# Side-chain swaps in a nanobody against a barstar domain protein

The target was a barstar (barnase inhibitor) domain-containing protein from Streptomyces.

Target sequence: MLSLCSRHHEPVGIDVELHSARPARNWRKSRATLLQSSYGHGDALADAIGSLQLLGVPGRLTAVDLYGDALMNEQVAAVALGEIPALRQRCTDDRQLAALDDLARLLEQCASTPGSYLWFQGD

Starting nanobody, numbered sequentially along the chain: QLQLVESGGGLVQAGGSLRLSCTASGSAYFMGWFRQGPGKEREFVASISVSVGFKYYVDSVKGRFTISRDNAKNTLYLQMNSLKSEDTAVYYCAALEYPPSKAVIHWGKGTRVTVSS

The two are predicted to dock like this:
């Protein structure tokens, strides 16, 4: 008997990867463009972003689909980087701050690397 | 569609306490309380993430209000202590539905809190 739905009301973690070009849809092939990553922050990044989403704050980071995949090019990454200080001010938990510091590092790298993408993977 | 039902509002004297409840019909990953006072825009009061339980407050209520959640009952609470006349408002429960596919905030109908001096 196969479960038709592995999707449920469980919390969603967000992983972030910096790629030298648009990543391939096939995961194994996408490893060829991977430059850097931010893994292991669990729900902390999603929670930090959610706190601004509930407030209705417009922005590139608040437009991230926490459930699905999202790609961000270097121009959008530059705008999103400017949003980090406000988001950081709302967070006092060390796990959230560590997640935001990793994200900021990747946003800076993406913004300074023509043709690069950040890939947000929230499933 | 996610439904939110608030309760617990009422009339209370300044310095008093009140506890608001909000029961959700489905899954949310973030929930919170907003309020709208007479002649004012709706403002954020407090929120909590469902999974980890991170709590956020507007400065004017820090130390007086406590947000909490009973995951088993799918119920959000706001304990309001040391109430002031400026806390008089309609209080709305709000939620980001899980899983989020569009940043659409679901709202309750609100519960009225009146703080008399």
């Amino acid at each position: 008997m196969l479960s038709l739905c592995s999707r449920h009301h469980e919390p969603v973690g967000i992983d972030v990867e910096l790629h030298s070009a648009r990543p391939a849809r096939n995961w194994r092939k996408s490893r060829a463009t991977l430059l850097q990553s931010s893994y292991g922050h669990g729900d902390a990044l999603a929670d930090a972003i959610g706190s601004l989403q509930l407030l209705g704050v417009p922005g590139r980071l608040t437009a991230v689909d926490l459930y699905g995949d999202a790609l961000m090019n270097e121009q959008v990454a530059a705008v999103a980087l400017g949003e980090i200080p406000a988001l950081r001010q709302r967070c006092t938990d060390d796990r959230q701050l560590a997640a935001l510091d990793d994200l900021a590092r990747l946003l800076e790298q993406c913004a300074s690397t023509p043709g690069s993408y950040l890939w947000f993977q929230g499933d | 569609q996610l439904q939110l039902v608030e309760s617990g509002g009422g009339l209370v004297q300044a310095g008093g306490s009140l506890r608001l409840s909000c029961t959700a019909s489905g899954s949310a990953y973030f929930m919170g309380w907003f309020r709208q006072g007479p002649g004012k825009e709706r403002e954020f009061v407090a929120s909590i993430s469902v999974s980890v339980g991170f709590k956020y407050y507007v400065d004017s209520v820090k130390g007086r209000f406590t947000i909490s959640r009973d995951n088993a009952k799918n119920t959000l609470y706001l304990q309001m202590n040391s109430l002031k006349s400026e806390d008089t408002a309609v209080y709305y429960c709000a939620a980001l539905e899980y899983p989020p596919s569009k940043a659409v905030i679901h709202w309750g109908k609100g519960t009225r809190v009146t703080v008399s001096s």

All structures and binding outcomes here were computed from models, so they are predictions, not measurements.

1. The first variant, G32P/S49G, changed the binder's framework just after CDR1 and a serine in CDR2, and it scored below the starting design. Neither molecule could be placed reliably on the target, so contacts could not explain the difference. The starting design remained the reference, the best design so far.

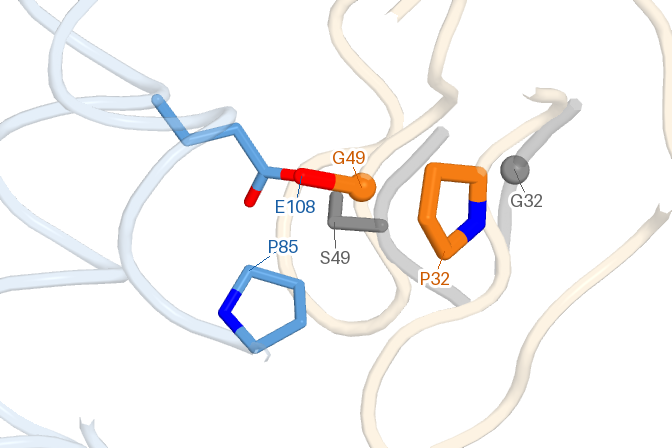
G32P/S49G near target P85 and E108, with the old binder overlaid on the new pose, old side chains gray, new ones orange and target residues blue. Throughout, dashed lines are the polar contacts of just the one model drawn; a bond that most other predictions lack is treated as absent in the text.

2. With S27M/Y29I/S49A/Y56N, computed binding went down. The swaps removed two aromatic rings and two serine hydroxyls in and around CDR1 and CDR2, but the binder's placement was still too uncertain to show what mattered.

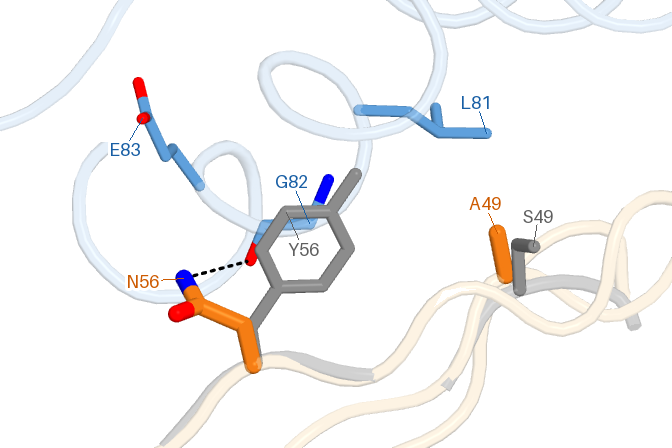
S49A/Y56N overlaid on the new pose, with target L81, G82 and E83.

3. S49K/L96V/Y98N was expected to hurt binding. It added a positive charge to CDR2 and shortened two CDR3 side chains. Again there was no trustworthy complex to interpret, and the reference stayed unchanged.

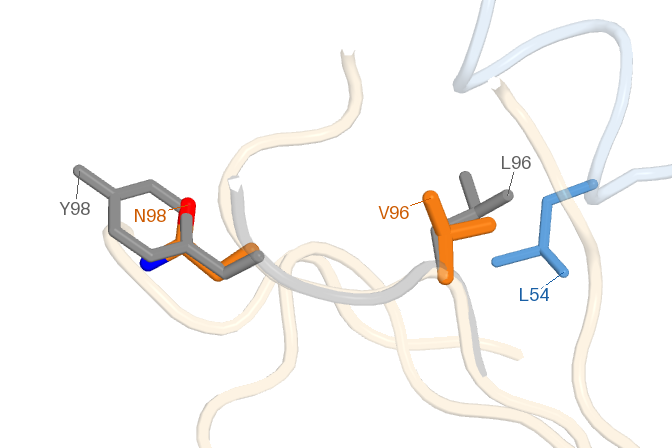
L96V/Y98N overlaid on the new pose, with target L54.

4. S51R/F54Y/K102S/A103P scored above the starting design and became the reference. The binder now had a well-defined position. In CDR2, R51 formed salt bridges with target D43 and D123, while Y54 lay against target D47, D93 and Q96 and hydrogen-bonded to D93 and R95. In CDR3, P103 rested on target Q53, and S102 made no lasting contact. An arginine and a hydroxyl plausibly suited this acidic patch, although no single swap could be credited.

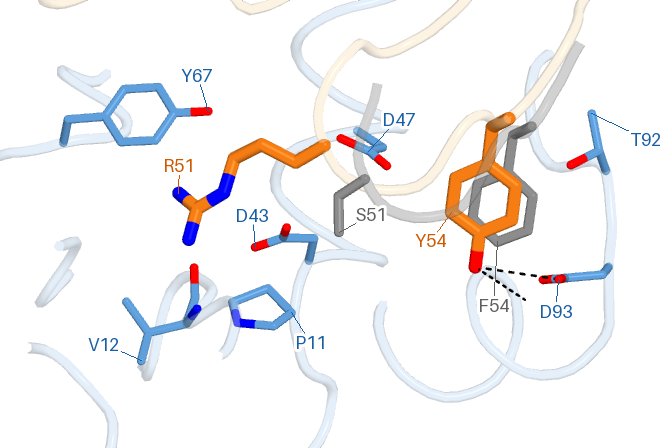
S51R/F54Y with target D43, D47, Y67 and D93.

5. Y29E/F30L/Y54E sent computed binding sharply down. In the reference, Y29 had hydrogen-bonded to target Q53 and leaned on Y67, and F30 had covered target D47, G50, S51 and L54. With three aromatic rings gone, the variant had no dependable placement. E54 would also have brought a negative charge toward target D47 and D93, a likely source of repulsion.

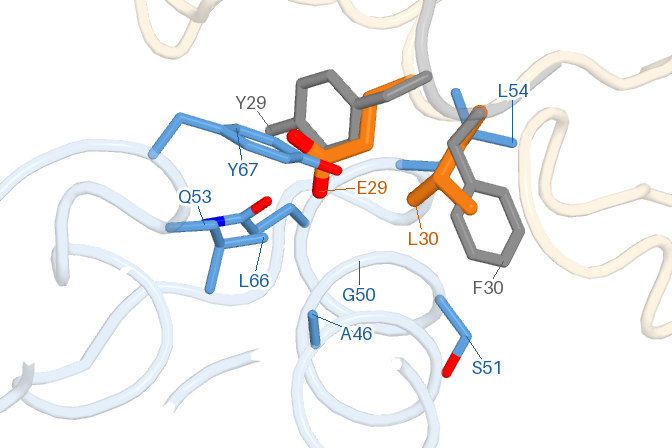
Y29E/F30L overlaid on the earlier pose, with target G50, Q53, L54 and Y67.

6. F30N/S49G/S101G was expected to help greatly, and it became the reference. N30 gave up the phenylalanine's broad coverage but kept contact with target G50 and hydrogen-bonded to the backbone of D47. G49 lost the serine's hydrogen bond to target D47, while the backbones of binder V50, R51 and V52 each gained one to that residue. Smaller side chains may have let CDR2 close around the aspartate, whose carboxylate is a good partner for backbone NH groups. This apparently outweighed losing the hydrogen bonds from Y29 to target Q53 and from Y54 to target R95. Position 101 had no persistent contact before or after.

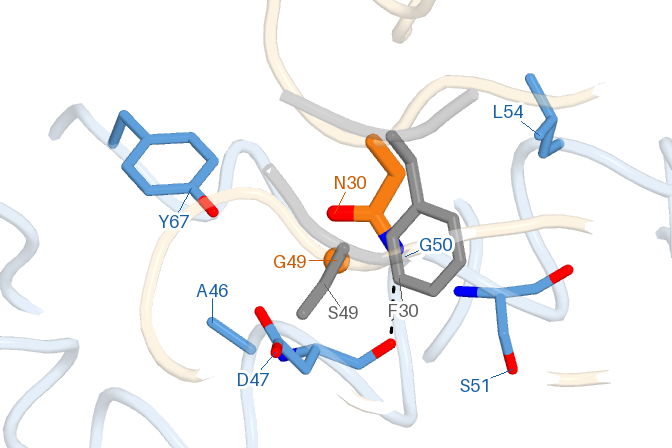
F30N/S49G with target D47, G50, S51 and L54.

7. The variant Y29F/I105V scored below the reference. F29 still lay on target Y67, and V105 in CDR3 still met target L54. Each swap trimmed a side chain, by a hydroxyl or a methyl group, but the unchanged partners left the decline unexplained.

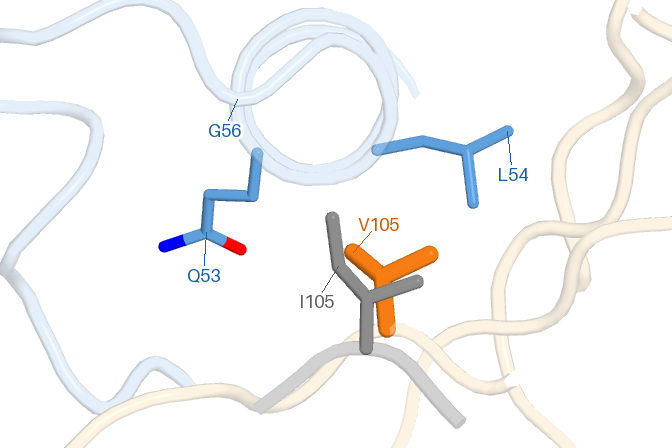
I105V with target Q53, L54 and G56.

8. After Y29A/V52Q/Y54N/L96K, computed binding went down steeply, and the complex became uncertain. Y29 had touched target Y67, V52 and Y54 had belonged to the loop around target D47, and L96 had sat against target G50, Q53 and L54. A lysine on that uncharged stretch of helix was one plausible cause, since burying a charge without a partner is costly.

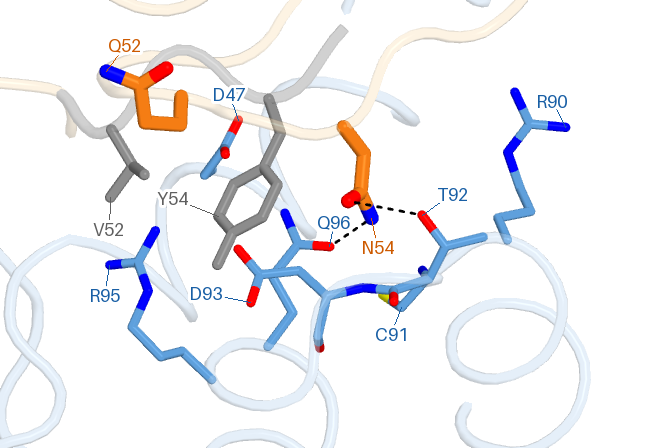
V52Q/Y54N with target D47, D93, R95 and Q96.

9. Y29F/M31D/G53I/L96E was expected to hurt badly. No reliable binding geometry emerged. Acids replaced both M31, which had grazed target L54, and L96, which had packed against it. G53 had offered its backbone to target D47, and a branched isoleucine may have resisted the turn that glycine allowed.

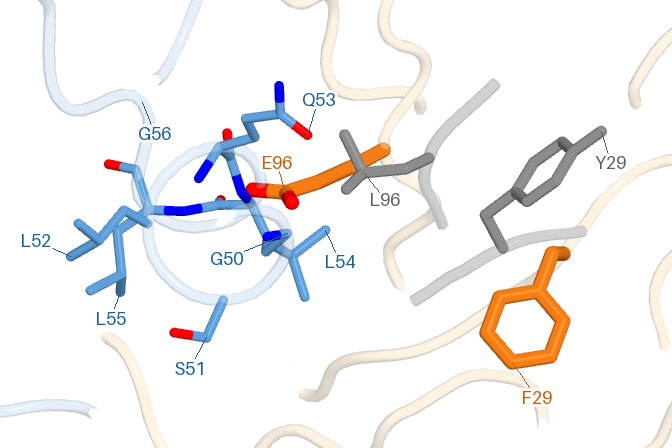
Y29F/L96E overlaid on the earlier pose, with target G50, Q53 and L54.

10. S47L/G49F/V52F/Y56L scored far below the reference and could not be positioned with confidence. Three side chains grew in and beside CDR2, where G49 and V52 had lain next to target D47, so crowding was a reasonable suspicion. The variant also gave up Y56, which had rested on target S51 and R90 and hydrogen-bonded to Q96 and the R90 backbone.

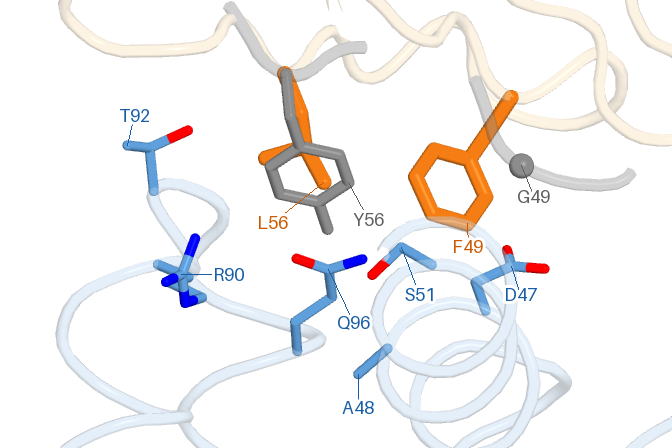
G49F/Y56L with target D47, S51, R90 and Q96.

11. With N30K/A95V/P103N/I105L, computed binding went far down, leaving no clear arrangement on the target. A long lysine probably could not reproduce the short hydrogen bond from N30 to the target D47 backbone. The CDR3 swaps may also have contributed, because P103 had contacted target Q53 and A63, and both A95 and I105 had been near target L54.

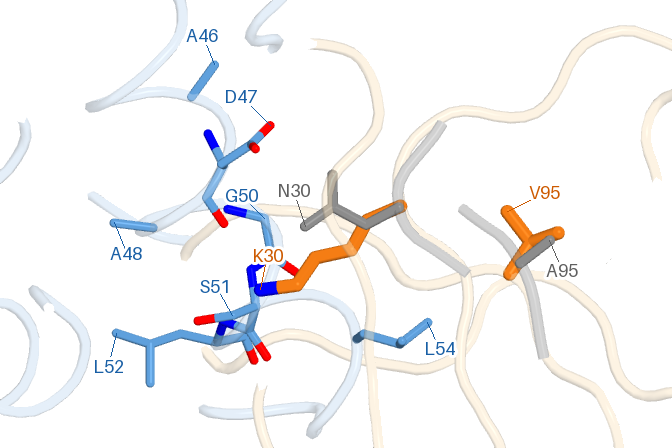
N30K/A95V overlaid on the earlier pose, with target D47, G50 and L54.

12. Y29F/L96I/Y98W/P103I scored below the reference. F29 and I96 kept their predecessors' partners. Y98 had hydrogen-bonded to target Q53 and lain along D65, L66 and Y67, whereas W98 touched target V64, D65 and Y67 without that bond. I103 retained target Q53 but lost A63. A poorer CDR3 fit was possible, although Y29F had also appeared in earlier unfavorable variants.

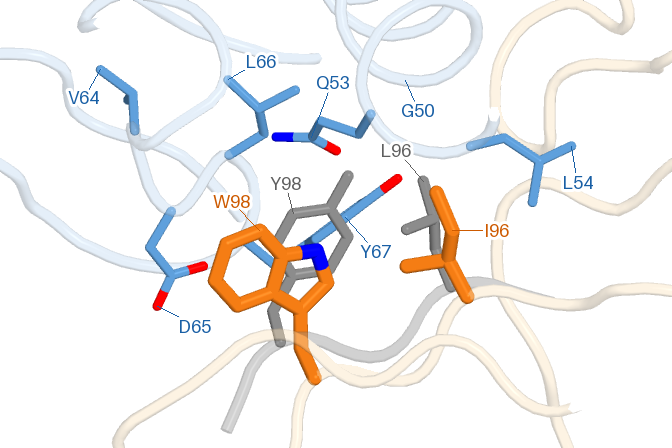
L96I/Y98W with target Q53, L54, V64, D65 and Y67.

13. The swaps S47M/Y98F/I105L were expected to hurt considerably. M47, just before CDR2, reached target S51, L54 and L55, N30 gained a hydrogen bond to the target G50 backbone, and L105 stayed on target L54. However, F98 lacked the hydroxyl that had bonded to target Q53. Y54 also lost its backbone bond to target D47, Y56 its bond to the target R90 backbone, and R51 its contact with target Y67. The added bulk may have gained local packing at the price of shifting CDR2.

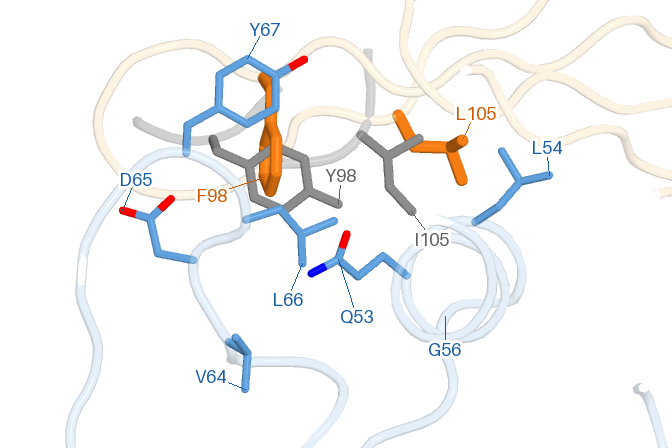
Y98F/I105L with target Q53, L54, L66 and Y67.

14. S47D/V50D/Y54D/Y56R drove computed binding far down. Binder D50 sat close to target D47, binder D54 close to target D47 and D93, and binder R56 close to target R90, all pairings of like charge. L96 also lost contact with target L54. There were favorable additions, including a salt bridge from binder D54 to target R95 and a hydrogen bond from binder D47 to target S51, but repulsion probably outweighed them.

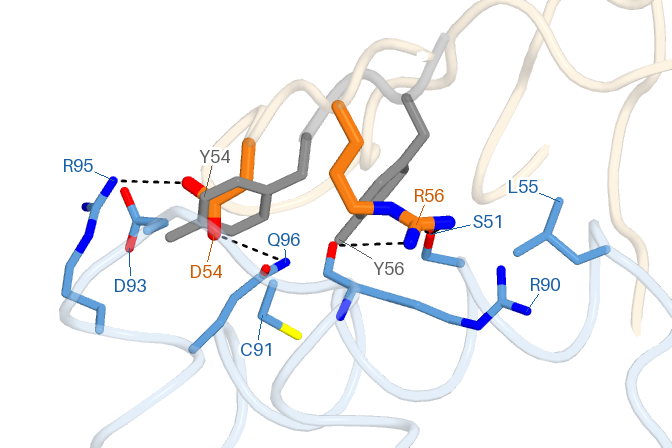
Y54D/Y56R with target S51, R90, D93 and R95.

15. N30Y/G49K/I105M scored far below the reference, with no convincing placement. Large side chains went into two positions beside target D47 that had become smaller in variant 6, which fitted the idea that space there was tight. The effect of replacing I105, a partner of target L54, could not be separated out.

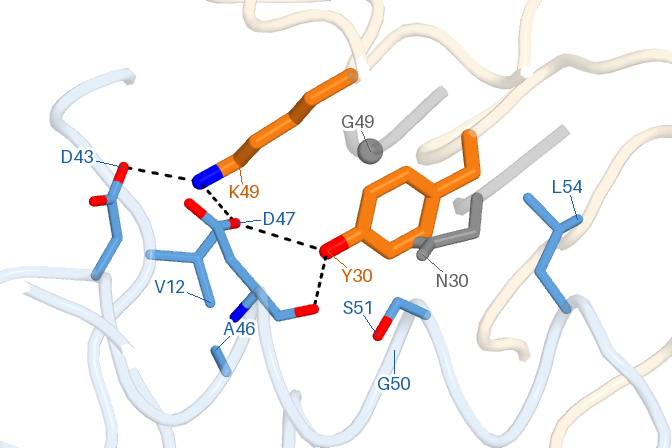
N30Y/G49K with target D43, D47, G50 and S51.

16. With Y54S/P103S, computed binding went up sharply, and this variant became the reference. S54 gave up the tyrosine's contacts with target A44 and D93, but kept the backbone bond to target D47 and added a side-chain hydrogen bond to it. A short hydroxyl side chain may have completed the loop's hold on that carboxylate. S103 only brushed target Q53. Elsewhere, Y29 gained contact with target L66, F44 with target R90 and R51 with target A46, while R51 left target Y67 and Y56 lost its hydrogen bonds to target R90 and Q96. Either swap could have driven this resettling.

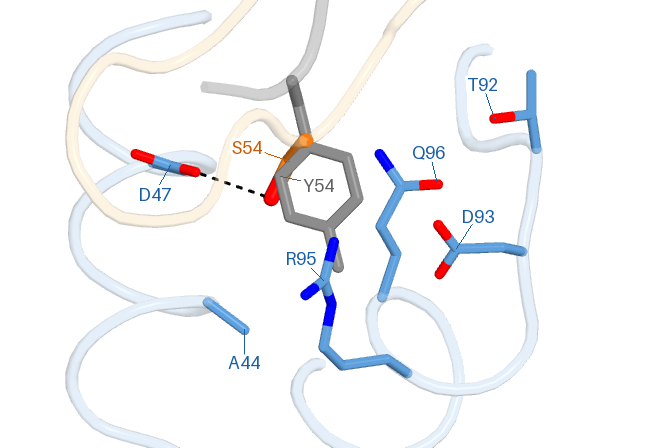
Y54S with target A44, D47, D93 and Q96.

17. G49L/A94P was expected to hurt severely, and the binder's position became unreliable. G49 had made only glancing contact with target D47, as had A94 with target L54. Leucine may have crowded the loop around the aspartate, while proline may have distorted the strand leading into CDR3.

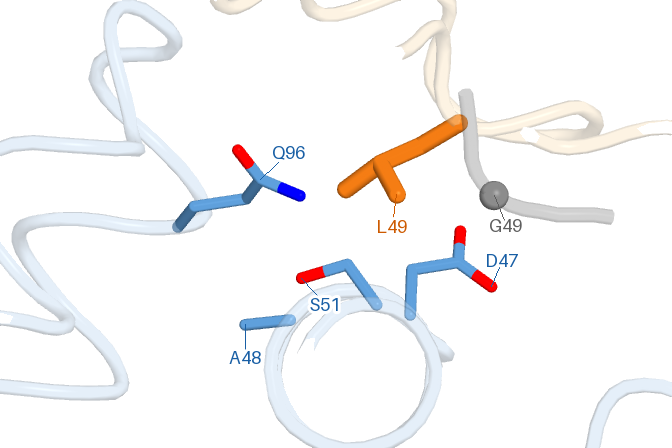
G49L with target D47, A48, S51 and Q96.

18. S47I/G49Y/Y56N/Y98F scored far below the reference and yielded no trustworthy complex. Y56 had spanned target D47, A48, S51, L87, R90 and C91, a surface that asparagine was unlikely to cover. Positions 47 and 49 again gained bulk where small residues had only skimmed the target. Y98 had by then been making just light contact with target Y67.

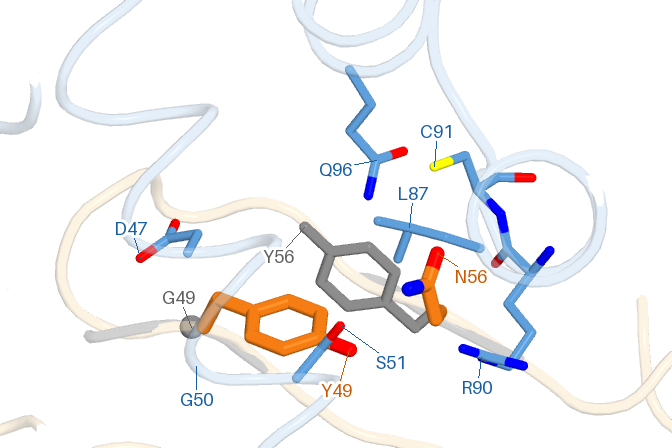
G49Y/Y56N overlaid on the earlier pose, with target D47, S51, L87 and R90.

The best design overall was variant 16, which scored far above the start in predicted binding. It carried forward the swaps of variants 4, 6 and 16, amounting to F30N/S49G/S51R/F54S/S101G/K102S/A103S.

Final nanobody: QLQLVESGGGLVQAGGSLRLSCTASGSAYNMGWFRQGPGKEREFVASIGVRVGSKYYVDSVKGRFTISRDNAKNTLYLQMNSLKSEDTAVYYCAALEYPPGSSVIHWGKGTRVTVSS

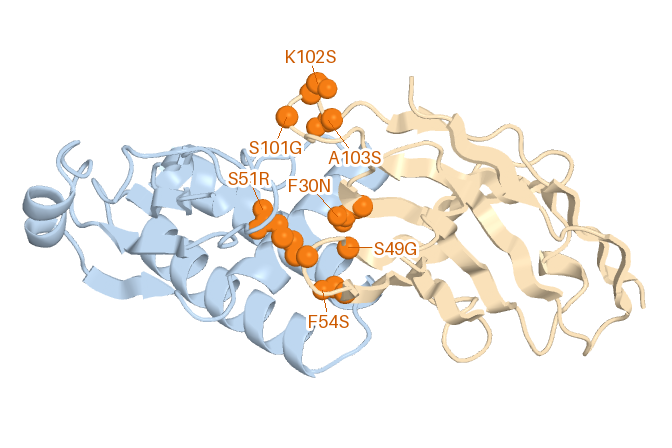
The whole final complex, with the target pale blue, the binder pale orange and side chains that differ from the start as orange spheres.

The predictions favored a binder that wrapped CDR2 around target D47, with backbone hydrogen bonds from positions 50 through 54. That arrangement went with glycine at 49 and 53, a small hydroxyl side chain at 54, asparagine at 30 reaching the target backbone, and arginine at 51 pairing with target D43. Beside it, the aromatic Y56 bridged two target helices, and binder K55, Y57, D59 and K62 hydrogen-bonded to the target stretch from Q89 to Q96. Nonpolar F34, F44, L96 and I105 covered target L54 and L55, while Y29, P99 and P100 covered target L66 and Y67.

The predictions disfavored variants with more bulk at binder positions 30, 47 or 49, acids facing target D47 and D93, a charge at 96, or the loss of Y56. Because every variant combined several swaps, these preferences remained inferences about individual positions. Together they favored leaving room for the binder's backbone to reach target D47 while preserving the nonpolar packing around it.